# Antibody variants against Cas2

The target is CRISPR-associated endoribonuclease Cas2, whose residues carry no prefix: MSSKKWYLLSYDIRDPKRLRRAAKAILGRGERVQYSVFRCRLTKVQLEKLLWEMGKFLQEEDSLMVIGLCGSCVRRIEQIGEHVEWPEIEDTFDII

The starting antibody Fv has heavy (H:) and light (L:) chains, each numbered sequentially: VH: QVQLVQSGAEVKKPGASVKVSCKASGYNFKLSYMHWVRQAPGQGLEYMGWIFPQNGETNYAQKFQGRVTMTRDTSISTVYMEVRRLRSDDTAVYYCATGVGDDTVWGQGTLVTVSS VL: DIVMTQSPSSLSASVGDRVTITCRASQNIDNELHWYQHEPGKAPKLLIYAGSPRAGGVTSRFSGSGSGTDFTLTISTLQPEDFATYYCLQVFSDPQTFGGGTKVDIK

Here is the predicted structure of the unmutated complex.
């Protein structure tokens, strides 16, 4: 039933105000995994909405990277050091 | 103020191609999906697909797969939508649209007439 | 593709009438459905997004309800400017799909 996918979001924003706004917007729908790296479980529409909202304040000098992850891609993520474990998500459209 | 301005009306013969432009202003062009919708005379609205201008990724409705190509030029904040191998039933007004929910904005529409 | 079945396809009503339009999705789409008003020669106008919230500037006589597969647009007191065609649009999965439309004509 779920159309949600994992997305990895990473930014490079140097203005402190815009940095705070970006983190706040993404944390409303996801979790921080490193200082400038976040994970979000979103539908396509939710991703589109997040990007539209961030576009209201991001400037030309800012960068944002968005990576859609498949289930097998998530299982192959390797993390070294202190980190938050990735939850196991059953892929419901494989059952259908 | 968000604005989408489309290219002018076109008249084409069957078998030809048409390329409609949609020039955007007033928002972050690269981070907003651009959607295309058409309406044939006397018919309902028909969703065609989207393009994401940052990376050029596209998704087309199955009816249009193989005949429609969407591209963009980020230097002029413009999306192009091309329909190839035109048929008379491709006569329609074509719209671009962007934004999400309450912030949705539509272009003015482009009439494409396909006649022999 | 998700099929959106919209009914009725047309109706005749008088100013002041209560109008109800429905859309049924071929699968669960949560609340990811929008309602549009469309007049020939103009771009579509968003009325309701995500099932029930009204778009900015849309009067309270328009309301949306439903979730899952069954959705309803209601116009509580029809006004002269409301004679148009109404469409639902599911935005749950690609490709997005419109319902067939409901033309509201003056009686």
């Amino acid at each position: 039933m779920s159309s949600k996918k994992w997305y990895l979001l990473s930014y490079d924003i140097r203005d402190p105000k815009r940095l705070r706004r970006a983190a706040k917007a993404i944390l409303g729908r996801g979790e921080r995994v490193q200082y400038s790296v976040f994970r979000c479980r979103l539908t396509k529409v939710q991703l589109e909405k997040l990007l539209w909202e961030m576009g209201k304040f991001l400037q030309e000098e800012d960068s944002l990277m968005v990576i859609g992850l498949c289930g097998s891609c998530v299982r192959r993520i390797e993390q070294i050091g202190e980190h938050v474990e990735w939850p196991e998500i059953e892929d419901t459209f494989d059952i259908i | 103020q968000v604005q989408l301005v489309q290219s002018g009306a076109e008249v084409k013969k069957p078998g030809a191609s048409v390329k409609v432009s949609c020039k955007a202003s007033g928002y972050n062009f690269k981070l907003s999906y651009m959607h295309w919708v058409r309406q044939a005379p006397g018919q309902g609205l028909e969703y065609m697909g989207w393009i994401f201008p940052q990376n050029g990724e596209t998704n087309y409705a199955q009816k249009f797969q193989g005949r429609v190509t969407m591209t963009r030029d980020t230097s002029i904040s413009t999306v192009y939508m091309e329909v190839r191998r035109l048929r008379s039933d491709d006569t329609a007004v074509y719209y671009c649209a962007t934004g999400v929910g309450d912030d949705t904005v539509w272009g003015q529409g482009t009439l494409v007439t396909v006649s022999s | 593709d998700i099929v959106m079945t919209q009914s009725p396809s047309s109706l005749s009503a008088s100013v002041g009438d209560r109008v109800t339009i429905t859309c049924r999705a071929s699968q669960n789409i949560d609340n990811e459905l929008h309602w549009y008003q469309h007049e020939p020669g103009k771009a579509p106008k968003l009325l309701i997004y995500a099932g029930s919230p009204r778009a900015g500037g849309v009067t309270s006589r328009f309301s949306g309800s439903g979730s899952g597969t069954d959705f309803t647009l209601t116009i509580s007191t029809l006004q002269p400017e409301d004679f148009a065609t109404y469409y639902c649009l599911q935005v749950f999965s690609d490709p997005q799909t419109f319902g067939g439309g409901t033309k509201v004509d003056i009686k």

All structures and binding outcomes here are computed predictions, not measurements.

## CDR-L1, CDR-H3 and CDR-L3

Is predicted binding better after L:p.Asn28Asp, which replaces a CDR-L1 residue that only grazes Met1? Not better; it is about the same. The aspartate makes no lasting contact, suggesting that this edge contributes little. The starting design remains the running best.

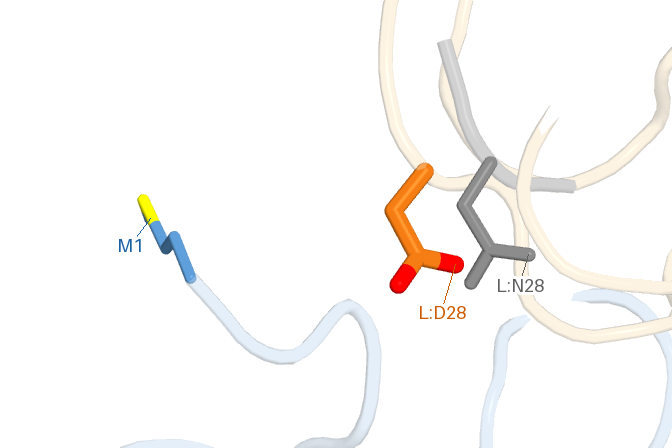
L:p.Asn28Asp beside Met1, with the old side chain gray, the new one orange and target residues blue. In every panel, a dashed line is a polar contact in that particular model; some don't hold up in repeat predictions, and the text doesn't count them.

H:Thr104 in CDR-H3 has no stable contact with Cas2. I'm curious: does H:p.Thr104Ser leave the target bound more firmly? No, about as firmly, by prediction. Serine makes no stable contact either, and H:Val100 loses its packing against Trp52 at no evident cost. The running best stands.

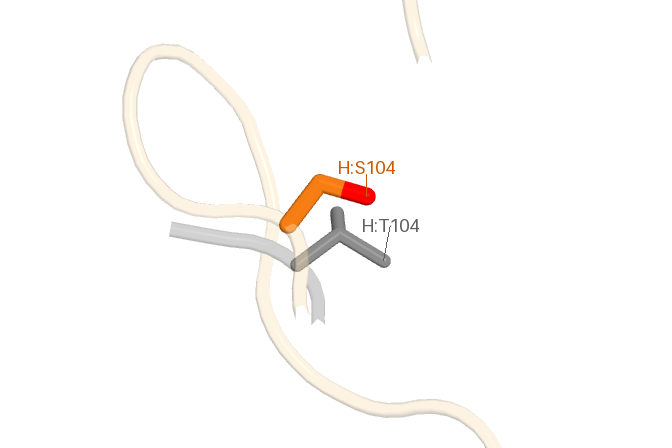
H:p.Thr104Ser, with no target residue close enough to draw.

Would the antibody bind better or worse with H:p.Thr104Ser plus L:p.Asp94Tyr, which removes a CDR-L3 salt bridge to Lys44? Better, in the model, and both replacements enter the running best. L:Tyr94 lies against Lys44 and Val45 and hydrogen-bonds to Glu48, while H:Ser104 stays out of contact. New salt bridges join H:Glu57 to Lys44 and L:Glu32 to Lys49, although packing is lost between H:Tyr33 and Lys44, L:Val91 and Val45, and L:Phe92 and Ser3. Since the serine alone was neutral, the tyrosine probably drives the gain.

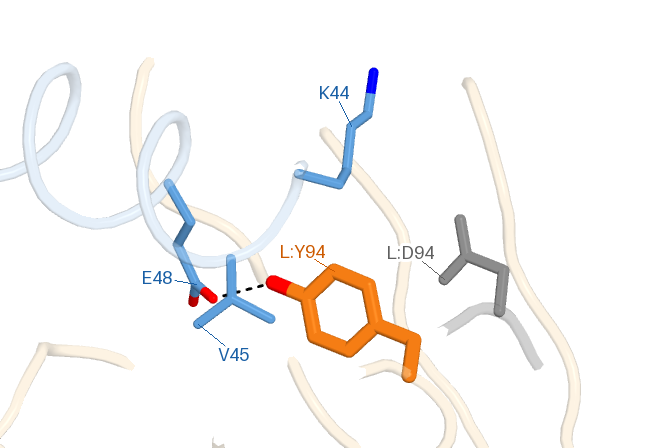
L:p.Asp94Tyr with Lys44, Val45 and Glu48.

Can you tell me whether L:p.Tyr94Met, replacing that ring beside Lys44, Val45 and Glu48, improves or worsens binding? It is predicted to worsen it, so tyrosine stays. Methionine only brushes Lys44 and Glu48. H:Tyr33 regains Lys44, but H:Asp103 sits near the like-charged Glu53. A flexible, nonpolar chain apparently cannot supply the ring's broad face or its hydrogen bond.

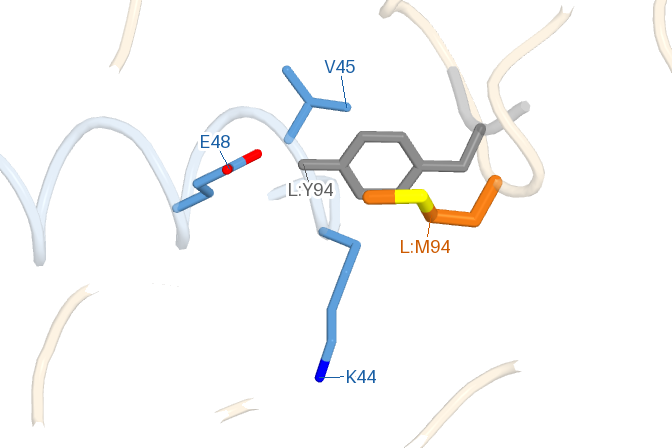
L:p.Tyr94Met with Lys44, Val45 and Glu48.

## Around Leu51, Val45 and Trp52

H:Leu31 in CDR-H1 lightly touches Leu51, Trp52, Gly55 and Leu58. Would you keep the H:p.Leu31Glu variant or drop it? Drop it; predicted binding suffers badly. The model finds no reliable placement for the antibody, so new contacts cannot be read. A charge is plausibly costly against this largely nonpolar patch.

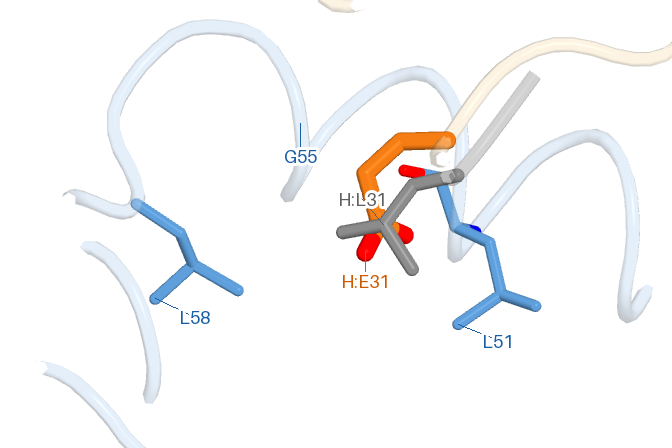
H:p.Leu31Glu laid onto the earlier design's pose, with Leu51, Gly55 and Leu58.

For L:p.Ser93Phe, at a CDR-L3 position that skims Val45, in which direction does binding move? Neither way appreciably, the prediction says, so serine stays. Phenylalanine also just skims Val45, so its extra bulk seems to find little to rest against.

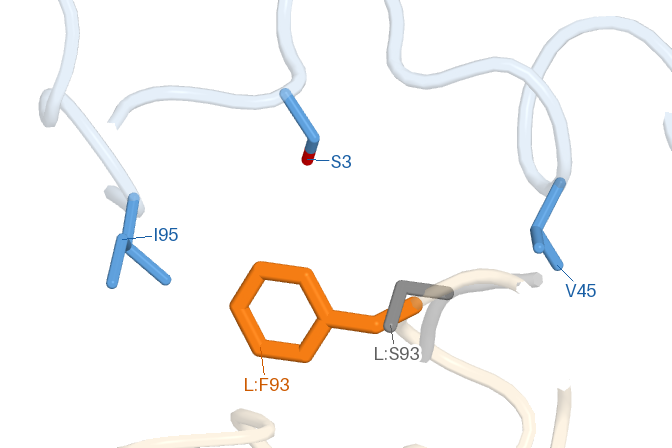
L:p.Ser93Phe with Ser3, Val45 and Ile95.

Is binding better after H:p.Thr98Ser, where the CDR-H3 threonine makes slight contact with Trp52? Not better; it is predicted to be essentially unchanged, and threonine remains. Serine keeps the same faint contact, suggesting that the methyl group matters little.

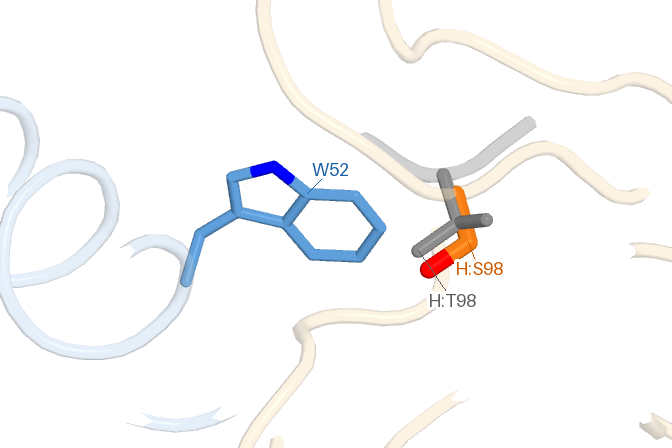
H:p.Thr98Ser with Trp52.

## CDR-L3 opposite Lys44 and Glu48

L:Tyr94 rests against Lys44 and Val45 and bonds to Glu48. Does L:p.Tyr94Ser hold the target more firmly than the running best does? No, less firmly in the model, so it is set aside. Serine has no lasting contact, probably because its hydroxyl cannot reach as far. Added packing of H:Val2 and H:Thr98 against Trp52, and of H:Tyr33 against Lys44, does not compensate.

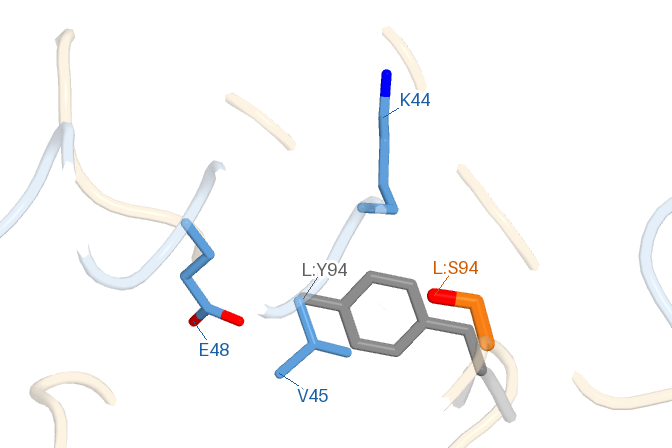
L:p.Tyr94Ser with Lys44, Val45 and Glu48.

Would binding be better or worse after L:p.Tyr94Arg, which exchanges the same ring and hydrogen bond for a long, positive side chain? Much worse, according to the prediction, and tyrosine stays. Arginine only grazes Lys44 and forms no salt bridge with Glu48. H:Trp50 loses Lys44, while H:Val2 gains Trp52. Repulsion from the lysine may compound the loss of the ring.

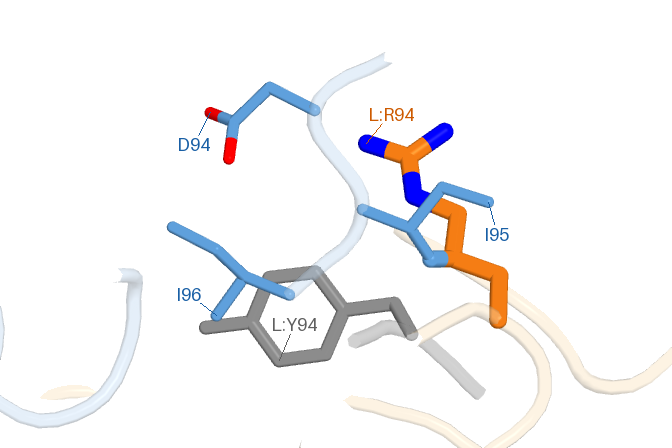
L:p.Tyr94Arg, with the old binder laid onto the new pose and the target's Asp94, Ile95 and Ile96 drawn.

## CDR-H1 and CDR-L3

H:Tyr27 in CDR-H1 leans against Trp52. Does H:p.Tyr27Val improve or worsen binding? It improves predicted binding, making this variant the running best. Valine keeps the Trp52 contact, and H:Thr98 now packs there too. A smaller side chain may let the loops settle around the tryptophan, though the contacts do not establish why it helps.

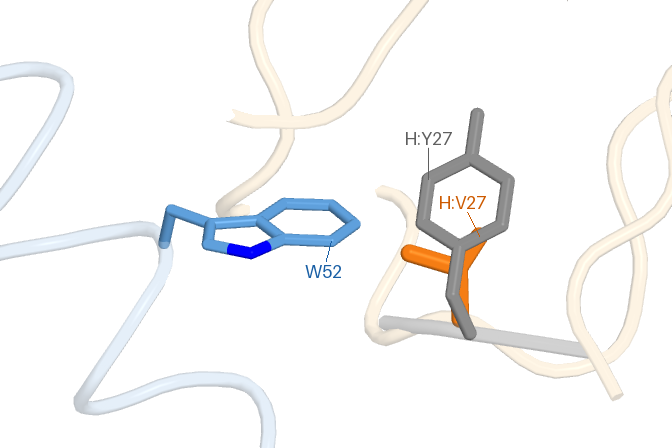
H:p.Tyr27Val with Trp52.

H:Leu31 brushes Leu51, Trp52, Gly55 and Leu58, while L:Ser93 brushes Ser2 and Val45. Would you keep or drop a variant combining H:p.Leu31Ser and L:p.Ser93Ala? Drop it; modelled binding falls sharply, and no trustworthy pose emerges. Loss of the nonpolar leucine is the likelier cause, given the glutamate result there, but neither replacement is tested alone.

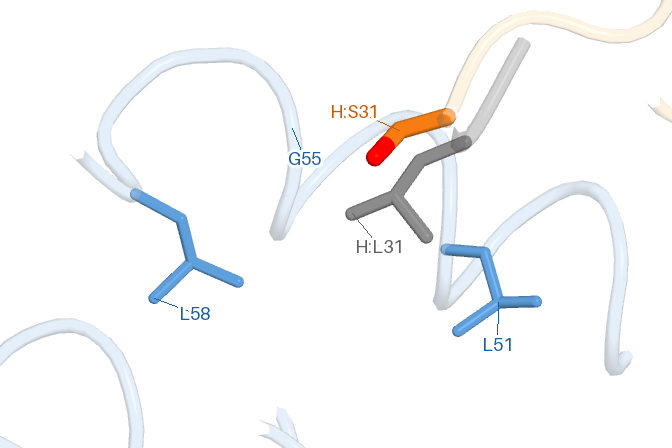
H:p.Leu31Ser laid onto the earlier design's pose, with Leu51, Gly55 and Leu58.

For L:p.Gln96His, at a CDR-L3 residue with no regular target contact, which way does binding go? Upward: predicted binding improves, and histidine joins the running best. It rests against Val45, while H:Thr98 loses its packing with Trp52. The flat ring probably covers a nonpolar surface that the flexible glutamine left unused.

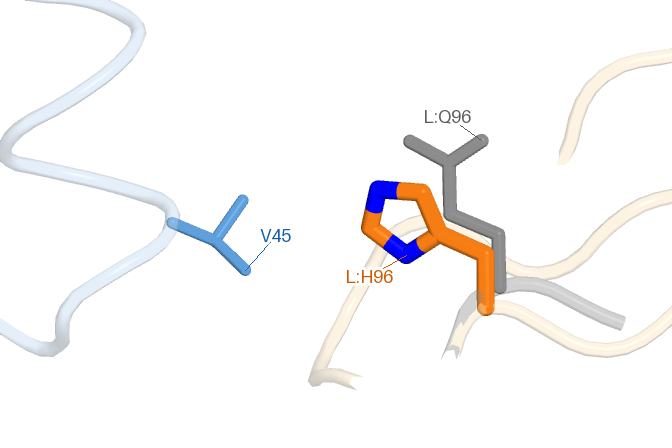
L:p.Gln96His with Val45.

Is binding better after L:p.Ser93Thr, where the serine just reaches Ser2 and Val45? Not better; the prediction is about level, and serine stays. Threonine grazes those residues and Met1. As with phenylalanine, such glancing contacts seem to count for little.

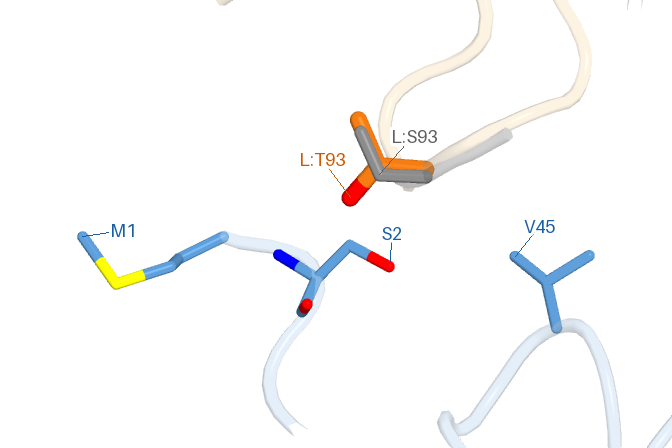
L:p.Ser93Thr with Met1, Ser2 and Val45.

H:Val27 meets Trp52, and L:Tyr94 engages Lys44, Val45 and Glu48. Does restoring both starting residues, through H:p.Val27Tyr and L:p.Tyr94Asp, leave the target bound more firmly? No, far less firmly in the model, so neither is adopted. H:Tyr27 still meets Trp52 and L:Asp94 pairs with Lys44, but the pose shifts. The salt bridges from H:Glu57 and L:Glu32 disappear, as does the contact of H:Val100 with Trp52, despite new packing by H:Val2, H:Tyr33 and H:Thr98. This variant cannot apportion the loss between its replacements.

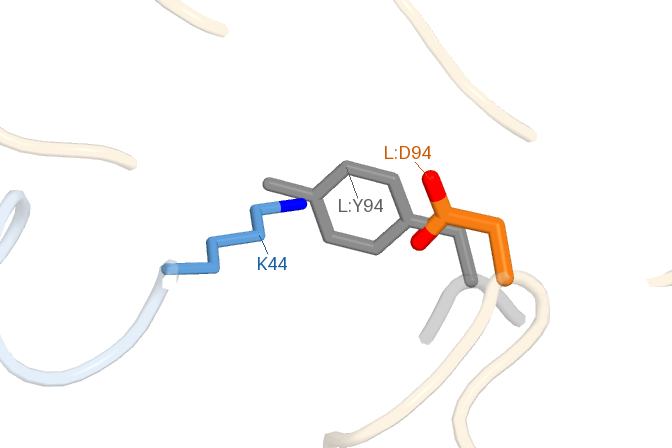
L:p.Tyr94Asp with Lys44, the old binder laid onto the new pose.

Would binding be better or worse after L:p.Tyr94Asp alone, replacing the ring at Lys44, Val45 and Glu48 while keeping H:Val27? Far worse, by prediction, so tyrosine remains. Aspartate hardly reaches Lys44, and L:Glu32 loses its salt bridge to Lys49. H:Val2 gains Trp52, H:Tyr33 gains Lys44 and H:Asn28 hydrogen-bonds to the Gly55 backbone, without making up the difference. This replacement thus suffices for a large loss, perhaps because it both removes the ring and brings a negative charge toward Glu48.

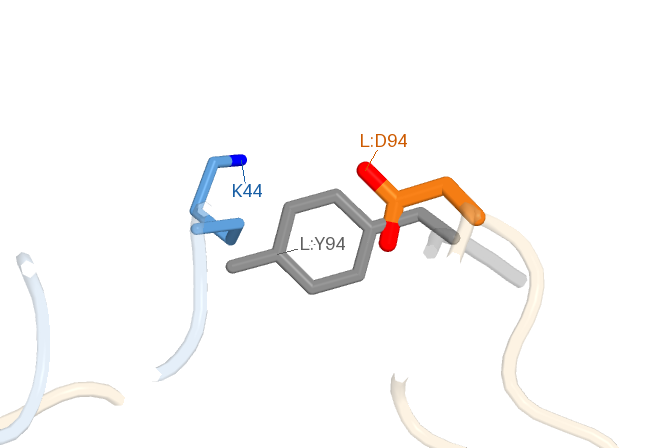
L:p.Tyr94Asp as a single replacement, with Lys44 and the old binder laid onto the new pose.

Can you tell me whether L:p.Tyr94Thr, giving up the same ring for a branched side chain with a hydroxyl, improves or worsens binding? It worsens the computed binding and is not carried forward. Threonine merely skims Val45, though H:Val100 gains packing against Glu48. Like serine, it seems too short to stand in for tyrosine.

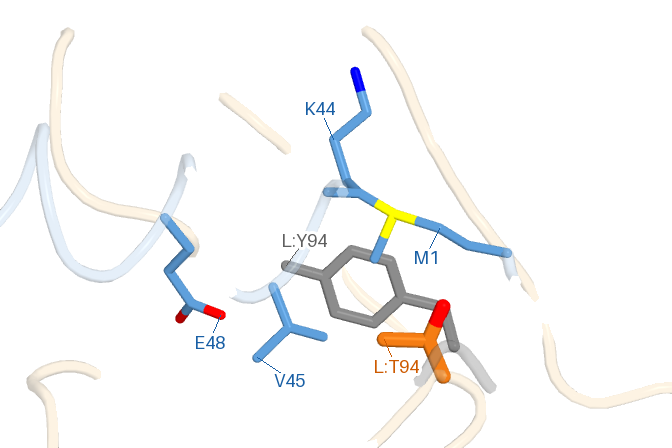
L:p.Tyr94Thr with Met1, Lys44, Val45 and Glu48.

H:Tyr33 in CDR-H1 lies against Glu48. Would you keep the H:p.Tyr33Val variant or drop it? Drop it; predicted binding suffers. Valine still meets Glu48 and H:Thr98 regains Trp52, so the contacts do not explain the decline. The larger ring may simply fill this space better.

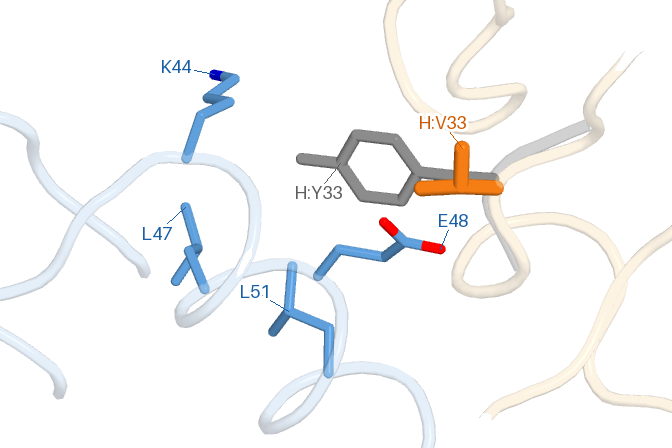
H:p.Tyr33Val with Lys44, Leu47, Glu48 and Leu51.

## The whole interface

The best design carries H:p.Tyr27Val, H:p.Thr104Ser, L:p.Asp94Tyr and L:p.Gln96His. It has a confidently modelled interface and is predicted to bind far better than the starting design.

Its sequence is: VH: QVQLVQSGAEVKKPGASVKVSCKASGVNFKLSYMHWVRQAPGQGLEYMGWIFPQNGETNYAQKFQGRVTMTRDTSISTVYMEVRRLRSDDTAVYYCATGVGDDSVWGQGTLVTVSS VL: DIVMTQSPSSLSASVGDRVTITCRASQNIDNELHWYQHEPGKAPKLLIYAGSPRAGGVTSRFSGSGSGTDFTLTISTLQPEDFATYYCLQVFSYPHTFGGGTKVDIK

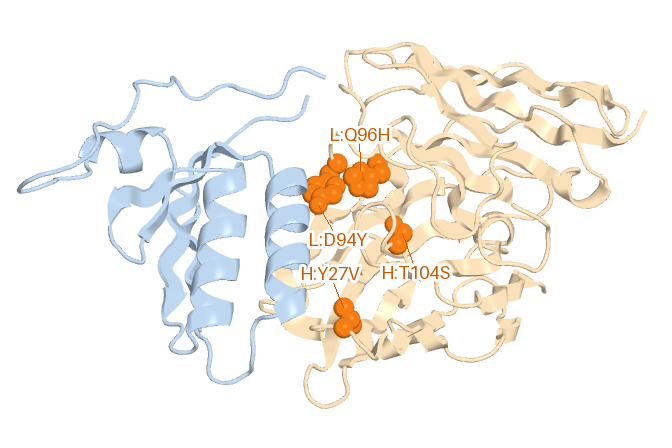
The final complex, with the target pale blue, the binder pale orange and side chains that differ from the start as orange spheres.

The predictions favor a binder that covers the helical surface from Lys44 to Lys56. Around Lys44, Val45 and Glu48 they favor rings: tyrosine at L:94 for packing and a hydrogen bond, histidine at L:96 against Val45, and tyrosine at H:33. H:His35 also hydrogen-bonds to Glu48, while H:Trp50 and H:Phe52 cover Lys44 and Leu51, though these positions go untested.

At Trp52, compact valine is preferred to tyrosine at H:27, alongside contacts from H:Ser32, H:Val100 and H:Asp103. Acidic side chains meet the lysines in the final model: H:Glu57 with Lys44, L:Glu32 with Lys49 and H:Asp103 with Lys56. The replacements tried singly at L:28, L:93, H:98 and H:104 make little predicted difference.

The predictions argue for keeping nonpolar leucine at H:31 despite its light contacts, and against shrinking H:Tyr33 or putting a short or flexible side chain at L:94. Above all, they disfavor glutamate at H:31 and a charge of either sign at L:94.